# Fitting a minibinder to an acyl carrier protein

How can a small helical protein cover a patch of greasy side chains while also accommodating the charged groups around it? The acyl carrier protein from *Nocardia tengchongensis* poses this problem with a surface that mixes leucine, valine and methionine with acidic residues. All structures and binding effects here are computed rather than measured, so they may be mistaken.

Target sequence: MIAESVAAETVTRHLGAVLGIDPAAIDPGAALVALPGAESLRLMESLVRIEDELGVELIAQDEQLLMVRTVGDLVGLVVRTGAPA

Starting binder: MEEEREKLERVVRRFILLFELLVNFMVQKLELKAEENKEDEEEARRKINLLNGIKEAFIYRLREMAREGKDIEEIDRFFDEYERILIKVVE

Each candidate makes one or more swaps in the current lead, the best binder so far, which at first is the starting design.

## R14Y

Arg14, on the binder's first helix, forms a salt bridge with target Glu51. Is predicted binding better after R14Y, or not?

Result: Not better; it is worse. The model cannot place this candidate on the target with confidence. Tyrosine has no positive charge, so losing the salt bridge is a likely cause. The starting design remains the current lead.

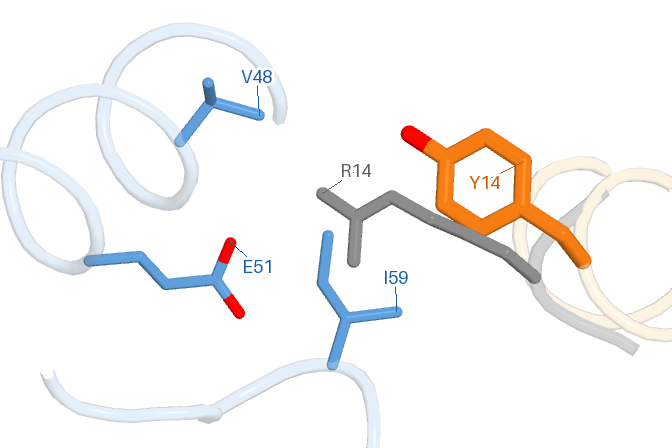
R14Y near target Val48, Glu51 and Ile59, with the old side chain gray, the new one orange and target residues blue. In every panel, a dashed line is a polar contact in that particular model; the text follows the consensus of the predictions, so the two can differ.

## R13K

Next door, binder Arg13 forms a salt bridge with target Asp62. Does R13K weaken or strengthen predicted binding?

Result: Neither; it holds about steady. Lys13 makes no lasting contact with the target, which suggests that this bridge contributes little. The swap is not kept.

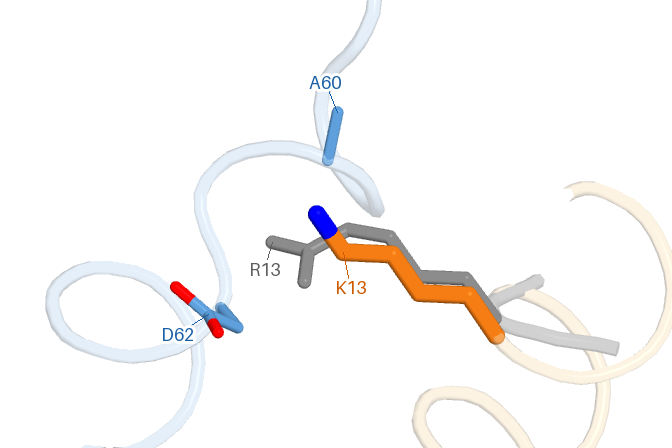
R13K near target Ala60 and Asp62.

## Q28W and E83V

Binder Gln28 rests against target Val33 and Arg69 and hydrogen-bonds to the backbone of Val68. Glu83, on the binder's third helix, touches target Leu41. Is the Q28W/E83V candidate expected to bind less or more avidly than the current lead?

Result: About equally avidly, by prediction. Trp28 covers target Leu32, Val33 and Arg69 but lacks the hydrogen bond, while Val83 still meets Leu41. Binder Lys29 gains target Val33, and binder Leu32 leaves target Ala34. Gains and losses may cancel, and neither swap is kept.

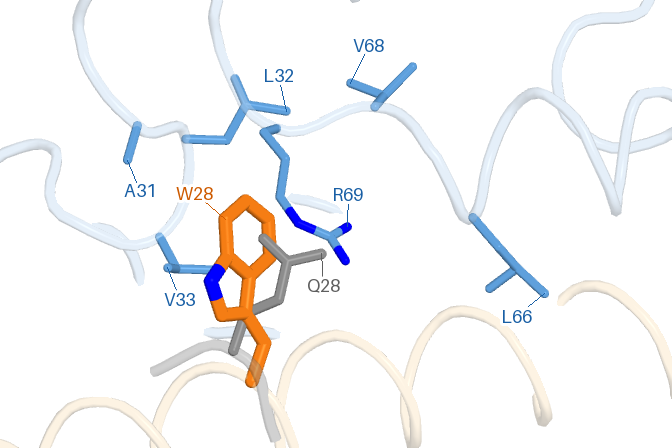
Q28W near target Leu32, Val33, Val68 and Arg69.

## L18V and L32F

On the first helix, binder Leu18 lies against target Met44 and Ile59, and binder Leu32 against target Ala34. Would L18V with L32F be expected to raise or lower binding?

Result: Neither; it would likely stay much the same. The shorter Val18 reaches only Met44, Phe32 keeps Ala34, and binder Leu21 loses target Leu47. Both positions stay hydrophobic, which may be enough. The current lead stands.

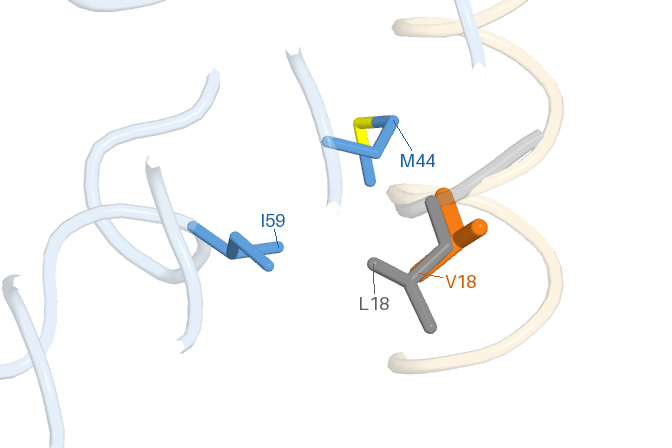
L18V near target Met44 and Ile59.

## L17G

Binder Leu17, in the first helix, presses against target Ile59 and Asp62. Does L17G enhance predicted binding?

Result: Yes, it enhances predicted binding greatly. Gly17 only grazes those two residues, so new contacts at this position do not explain the gain. Glycine usually destabilizes a helix, but removing a bulky, greasy group beside a carboxylate may relieve crowding and let the helix settle. This candidate becomes the current lead.

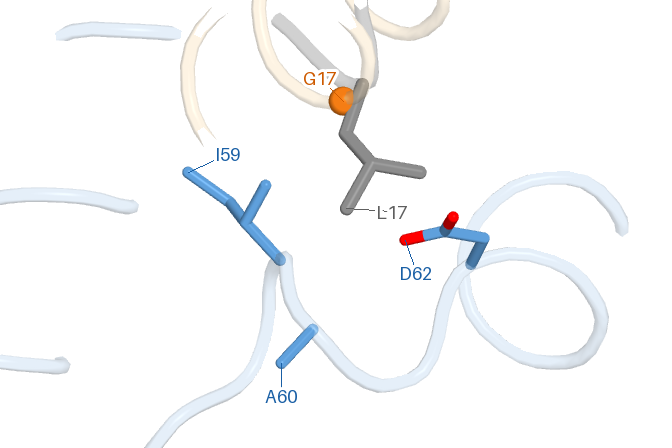
L17G near target Ile59, Ala60 and Asp62.

## L21T and E83K

Binder Leu21 now contacts target Met44, Leu47, Ile59 and Leu65, while binder Glu83 touches target Leu41. Is predicted binding better after L21T and E83K, or not?

Result: Better, yes. Thr21 touches only Leu65, and Lys83 stays on Leu41. Binder Arg14 gains a hydrogen bond to the backbone of target Ile59, binder Ile16 meets target Gln61, and binder Glu20 no longer sits near the like charge of target Asp62. A smaller residue at 21 may reseat the helix, and lysine may suit an acidic target, but their effects cannot be separated. Both swaps join the current lead.

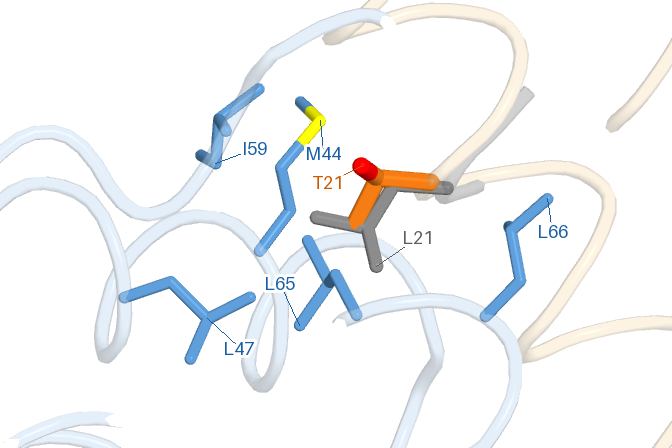
L21T near target Met44, Leu47, Ile59 and Leu65.

## R14Y and R63K

Binder Arg14 now pairs with target Glu51, lies against Ile59 and bonds to its backbone. Arg63, on the binder's second helix, just brushes target Gln61. Does R14Y with R63K weaken or strengthen predicted binding?

Result: It weakens predicted binding. Tyr14 keeps touching Ile59 but offers Glu51 only a neutral hydrogen bond, and Lys63 has no lasting contact. Binder Glu20 again approaches target Asp62, while binder Ile16 and Ile87 lose target Gln61 and Leu41, respectively. Since R14Y also hurts alone, it is the likelier cause. Both swaps are dropped.

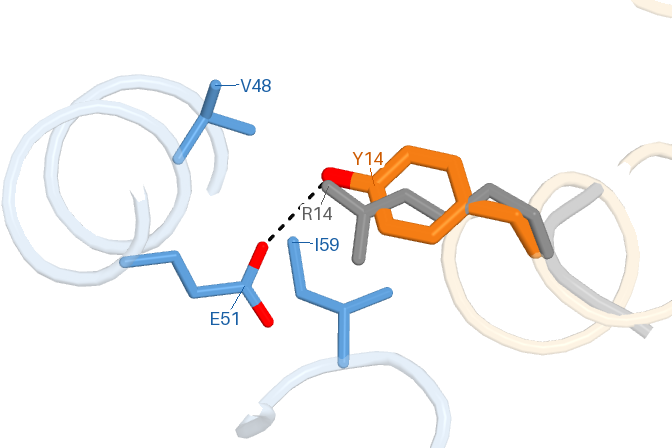
R14Y near target Val48, Glu51 and Ile59.

## F25Y

Phe25, on the binder's first helix, nestles among target Leu32, Val33, Ser40, Leu43 and Leu47. Is the F25Y candidate predicted to bind less or more avidly than the current lead?

Result: Far less avidly, in the model. Tyr25 keeps these neighbors except Leu32, and binder Lys29 loses target Val33. The added hydroxyl probably fits poorly in this mostly nonpolar pocket, where it would shed water without finding a good partner. Phe25 stays.

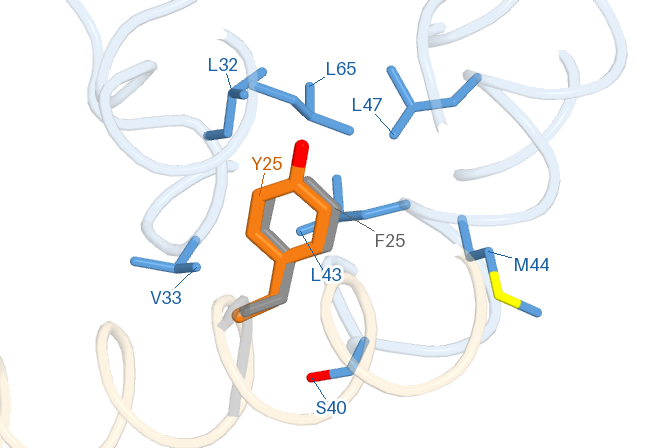
F25Y near target Leu32, Val33, Ser40, Leu43 and Leu47.

## L22T and F25M

Binder Leu22 covers target Ser40, Leu41 and Met44, one helical turn from binder Phe25 in its pocket. Would L22T with F25M be expected to raise or lower binding?

Result: Lower it sharply, most likely. No dependable binding arrangement emerges. Threonine is smaller and more polar than leucine, and flexible methionine lacks a flat ring, so either could undermine the hydrophobic center. Neither is kept.

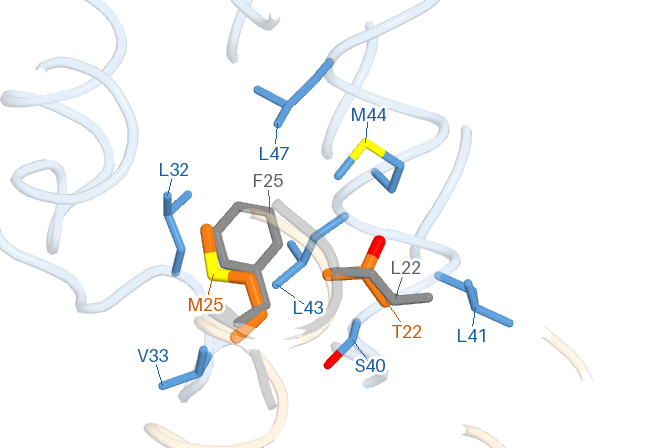
L22T and F25M near target Val33, Ser40, Leu41, Met44 and Leu47.

## L18I and N24S

Binder Leu18 contacts target Met44 and Ile59, and binder Asn24, farther along the helix, rests on target Leu66. Does L18I with N24S enhance predicted binding?

Result: No, predicted binding is essentially unaltered. Ile18 keeps both partners, Ser24 hardly reaches Leu66, and binder Thr21 picks up target Met44. As with valine earlier, position 18 seems to accept another branched hydrophobic residue. The current lead is unchanged.

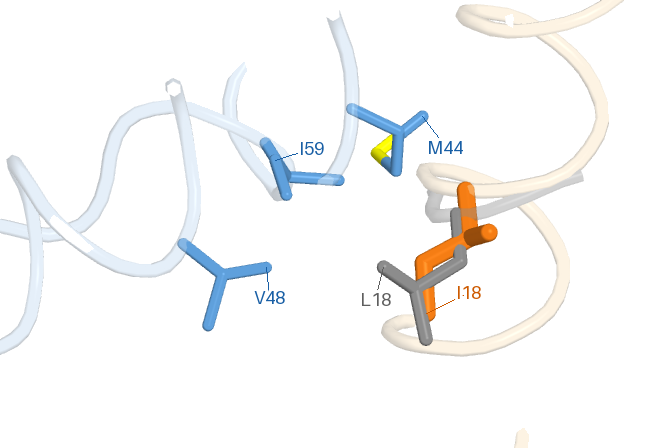
L18I near target Met44, Val48 and Ile59.

## R14K and K29Y

Binder Arg14 engages target Glu51 and Ile59. Toward the helix's other end, binder Lys29 touches target Val33 and hydrogen-bonds to the backbone of Ala38. Is predicted binding better after R14K and K29Y, or not?

Result: No, it is predicted to be far worse. Lys14 preserves the salt bridge but loses Ile59, Tyr29 skims Val33 without bonding to Ala38, and binder Ile16 leaves target Gln61. Charge alone may not replace arginine's reach and hydrogen bonding, although the swap at 29 could account for much of the drop. Both are discarded.

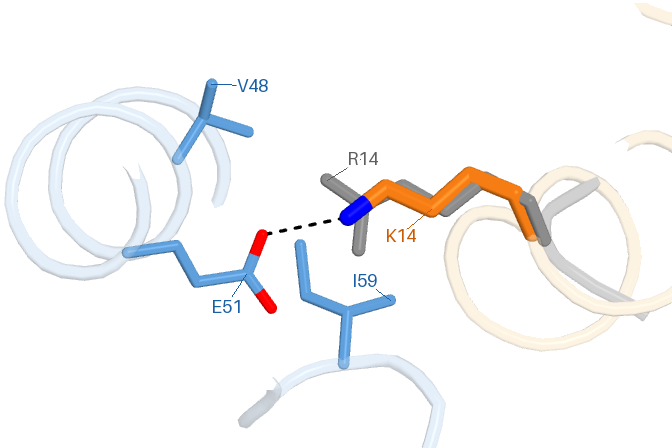
R14K near target Val48, Glu51 and Ile59.

## E20K and M26D

On the first helix, binder Glu20 has only glancing contact with target Gln61 and Leu66. Binder Met26 lies against target Ser40 and hydrogen-bonds to it through the backbone. Does E20K with M26D weaken or strengthen predicted binding?

Result: It strengthens predicted binding. Lys20 settles against target Asp62 in a salt bridge, Asp26 hydrogen-bonds to Ser40, and binder Thr21 gains target Ile59. Binder Arg14 loses its backbone bond to Ile59, and binder Ile16 leaves Gln61. Both new polar pairings plausibly help, though neither is tested alone. This candidate becomes the current lead.

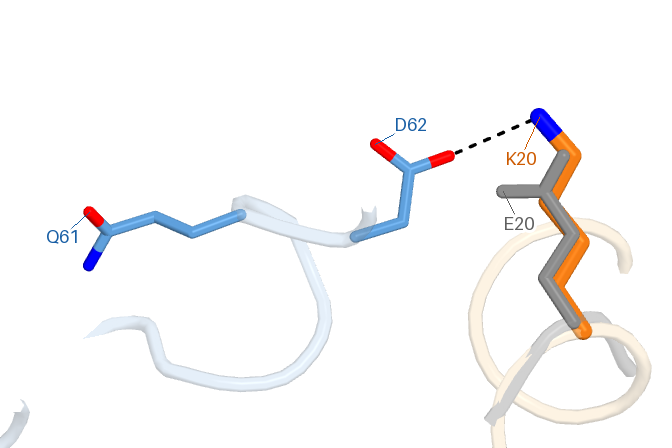
E20K near target Gln61 and Asp62.

## Q28F and I87E

Binder Gln28 still touches target Val33 and Arg69 and bonds to the backbone of Val68. Ile87, on the binder's third helix, rests on target Leu41. Is the Q28F/I87E candidate expected to bind less or more avidly?

Result: Less avidly, by prediction. Phe28 keeps Val33 and Arg69 without the hydrogen bond, and Glu87 scarcely meets Leu41. Binder Phe25 loses target Leu32, while binder Leu32 shifts from target Ala34 to Val33. The earlier Trp28 candidate tolerates losing that bond, so placing a charge beside Leu41 may be part of the cost. Neither swap is kept.

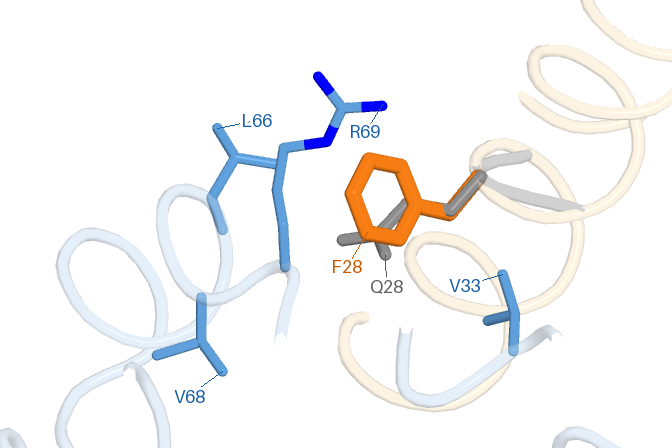
Q28F near target Val33, Val68 and Arg69.

## D26Y and I87F

Binder Asp26 hydrogen-bonds to target Ser40, and binder Ile87 touches neighboring target Leu41. Would D26Y with I87F be expected to raise or lower binding?

Result: Lower it, most likely. Tyr26 lies against Ser40 and bonds through the backbone, while Phe87 finds no stable contact. Binder Leu22 loses target Met44, and binder Phe25 loses target Leu32. One or both rings may nudge the hydrophobic center out of place. The current lead stands.

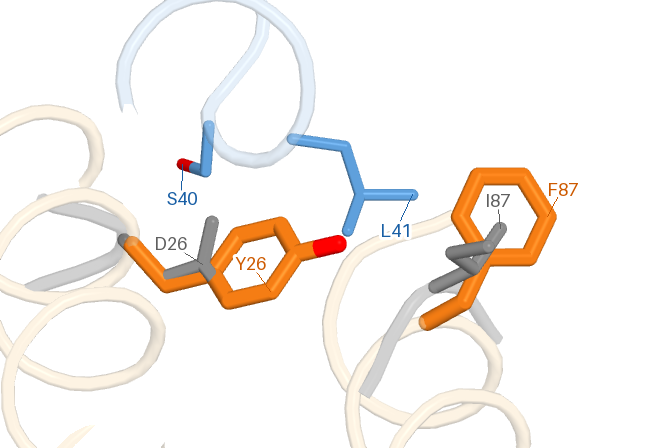
D26Y and I87F near target Ser40 and Leu41.

## E73P and I87V

On the binder's third helix, Glu73 makes no persistent target contact, while Ile87 meets target Leu41. Does E73P with I87V enhance predicted binding?

Result: No, predicted binding is about the same. Pro73 also stays clear of the target, and Val87 only brushes Leu41. Loosening this peripheral contact apparently costs little by itself. The swaps are not carried forward.

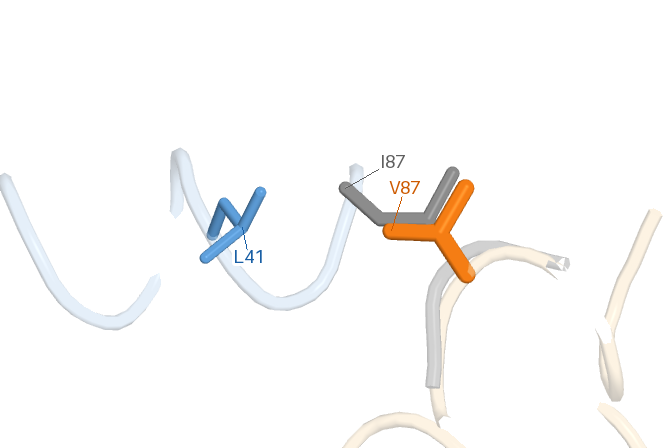
I87V near target Leu41.

## F25N and Q28N

Binder Phe25 fills the pocket lined by target Leu32, Val33, Ser40, Leu43 and Leu47, and binder Gln28 reaches target Val33, Val68 and Arg69. Is predicted binding better after F25N and Q28N, or not?

Result: No, it is predicted to be much worse. The model finds no reliable placement. A small polar amide probably cannot fill the pocket, consistent with the other losses at 25, though shortening residue 28 may contribute. Both swaps are dropped.

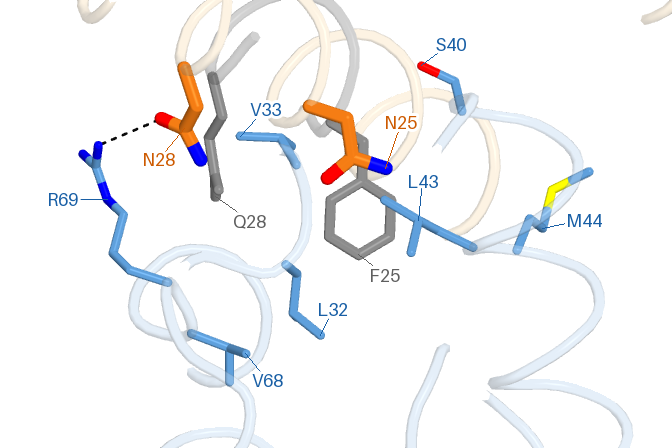
F25N and Q28N near target Leu32, Val33, Leu43, Val68 and Arg69.

## R14I and E31Q

Binder Arg14 pairs with target Glu51 and lies against Ile59, while binder Glu31 lightly touches target Arg69. Does R14I with E31Q weaken or strengthen predicted binding?

Result: It weakens predicted binding. Neither new residue holds a target contact, and binder Thr21 loses Ile59. Isoleucine lacks arginine's charge and length, a likely explanation that fits the other swaps at 14. Neither swap is kept.

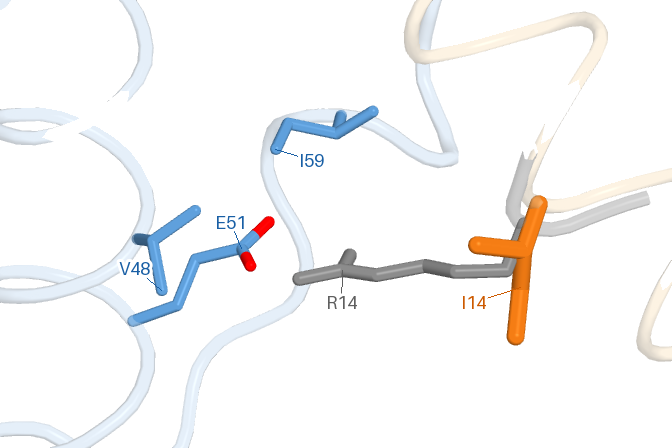
R14I near target Val48, Glu51 and Ile59.

## What this target wants from a binder

The best design carries L17G, E20K, L21T, M26D and E83K. It is predicted to bind far better than the start, with a confidently modelled interface.

Final binder: MEEEREKLERVVRRFIGLFKTLVNFDVQKLELKAEENKEDEEEARRKINLLNGIKEAFIYRLREMAREGKDIEEIDRFFDEYKRILIKVVE

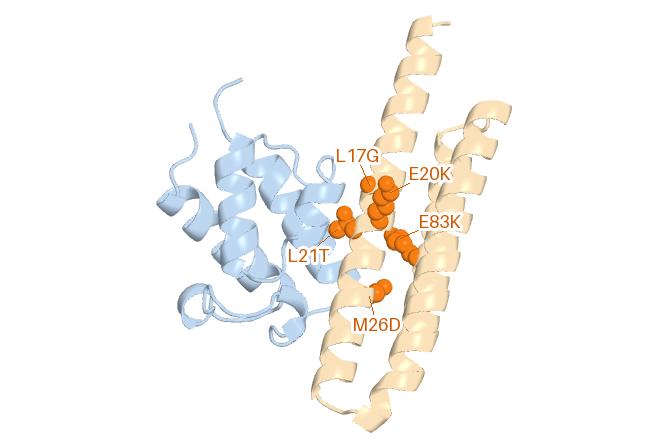
The final complex, with the target pale blue, the binder pale orange and side chains that differ from the start as orange spheres.

The predictions favor a first helix with a hydrophobic center. Binder Phe25 fills the pocket around target Val33, Leu43 and Leu47, with binder Leu22 and a branched hydrophobic residue at 18 covering target Met44. Nearby, less bulk is favored: glycine at 17, and threonine at 21 as part of a paired swap.

Around that center, the predictions favor matched polar partners: binder Arg14 with target Glu51, binder Lys20 with target Asp62, and binder Asp26 with target Ser40. Binder Gln28 and Lys29 reach the backbone of target Val68 and Ala38, while binder Lys83 and Ile87 flank target Leu41.

The clearest things to avoid are replacing Phe25, even with tyrosine, replacing Arg14, and restoring leucine at 17. Paired swaps also caution against an acid near target Asp62, and against glutamate or phenylalanine at binder position 87.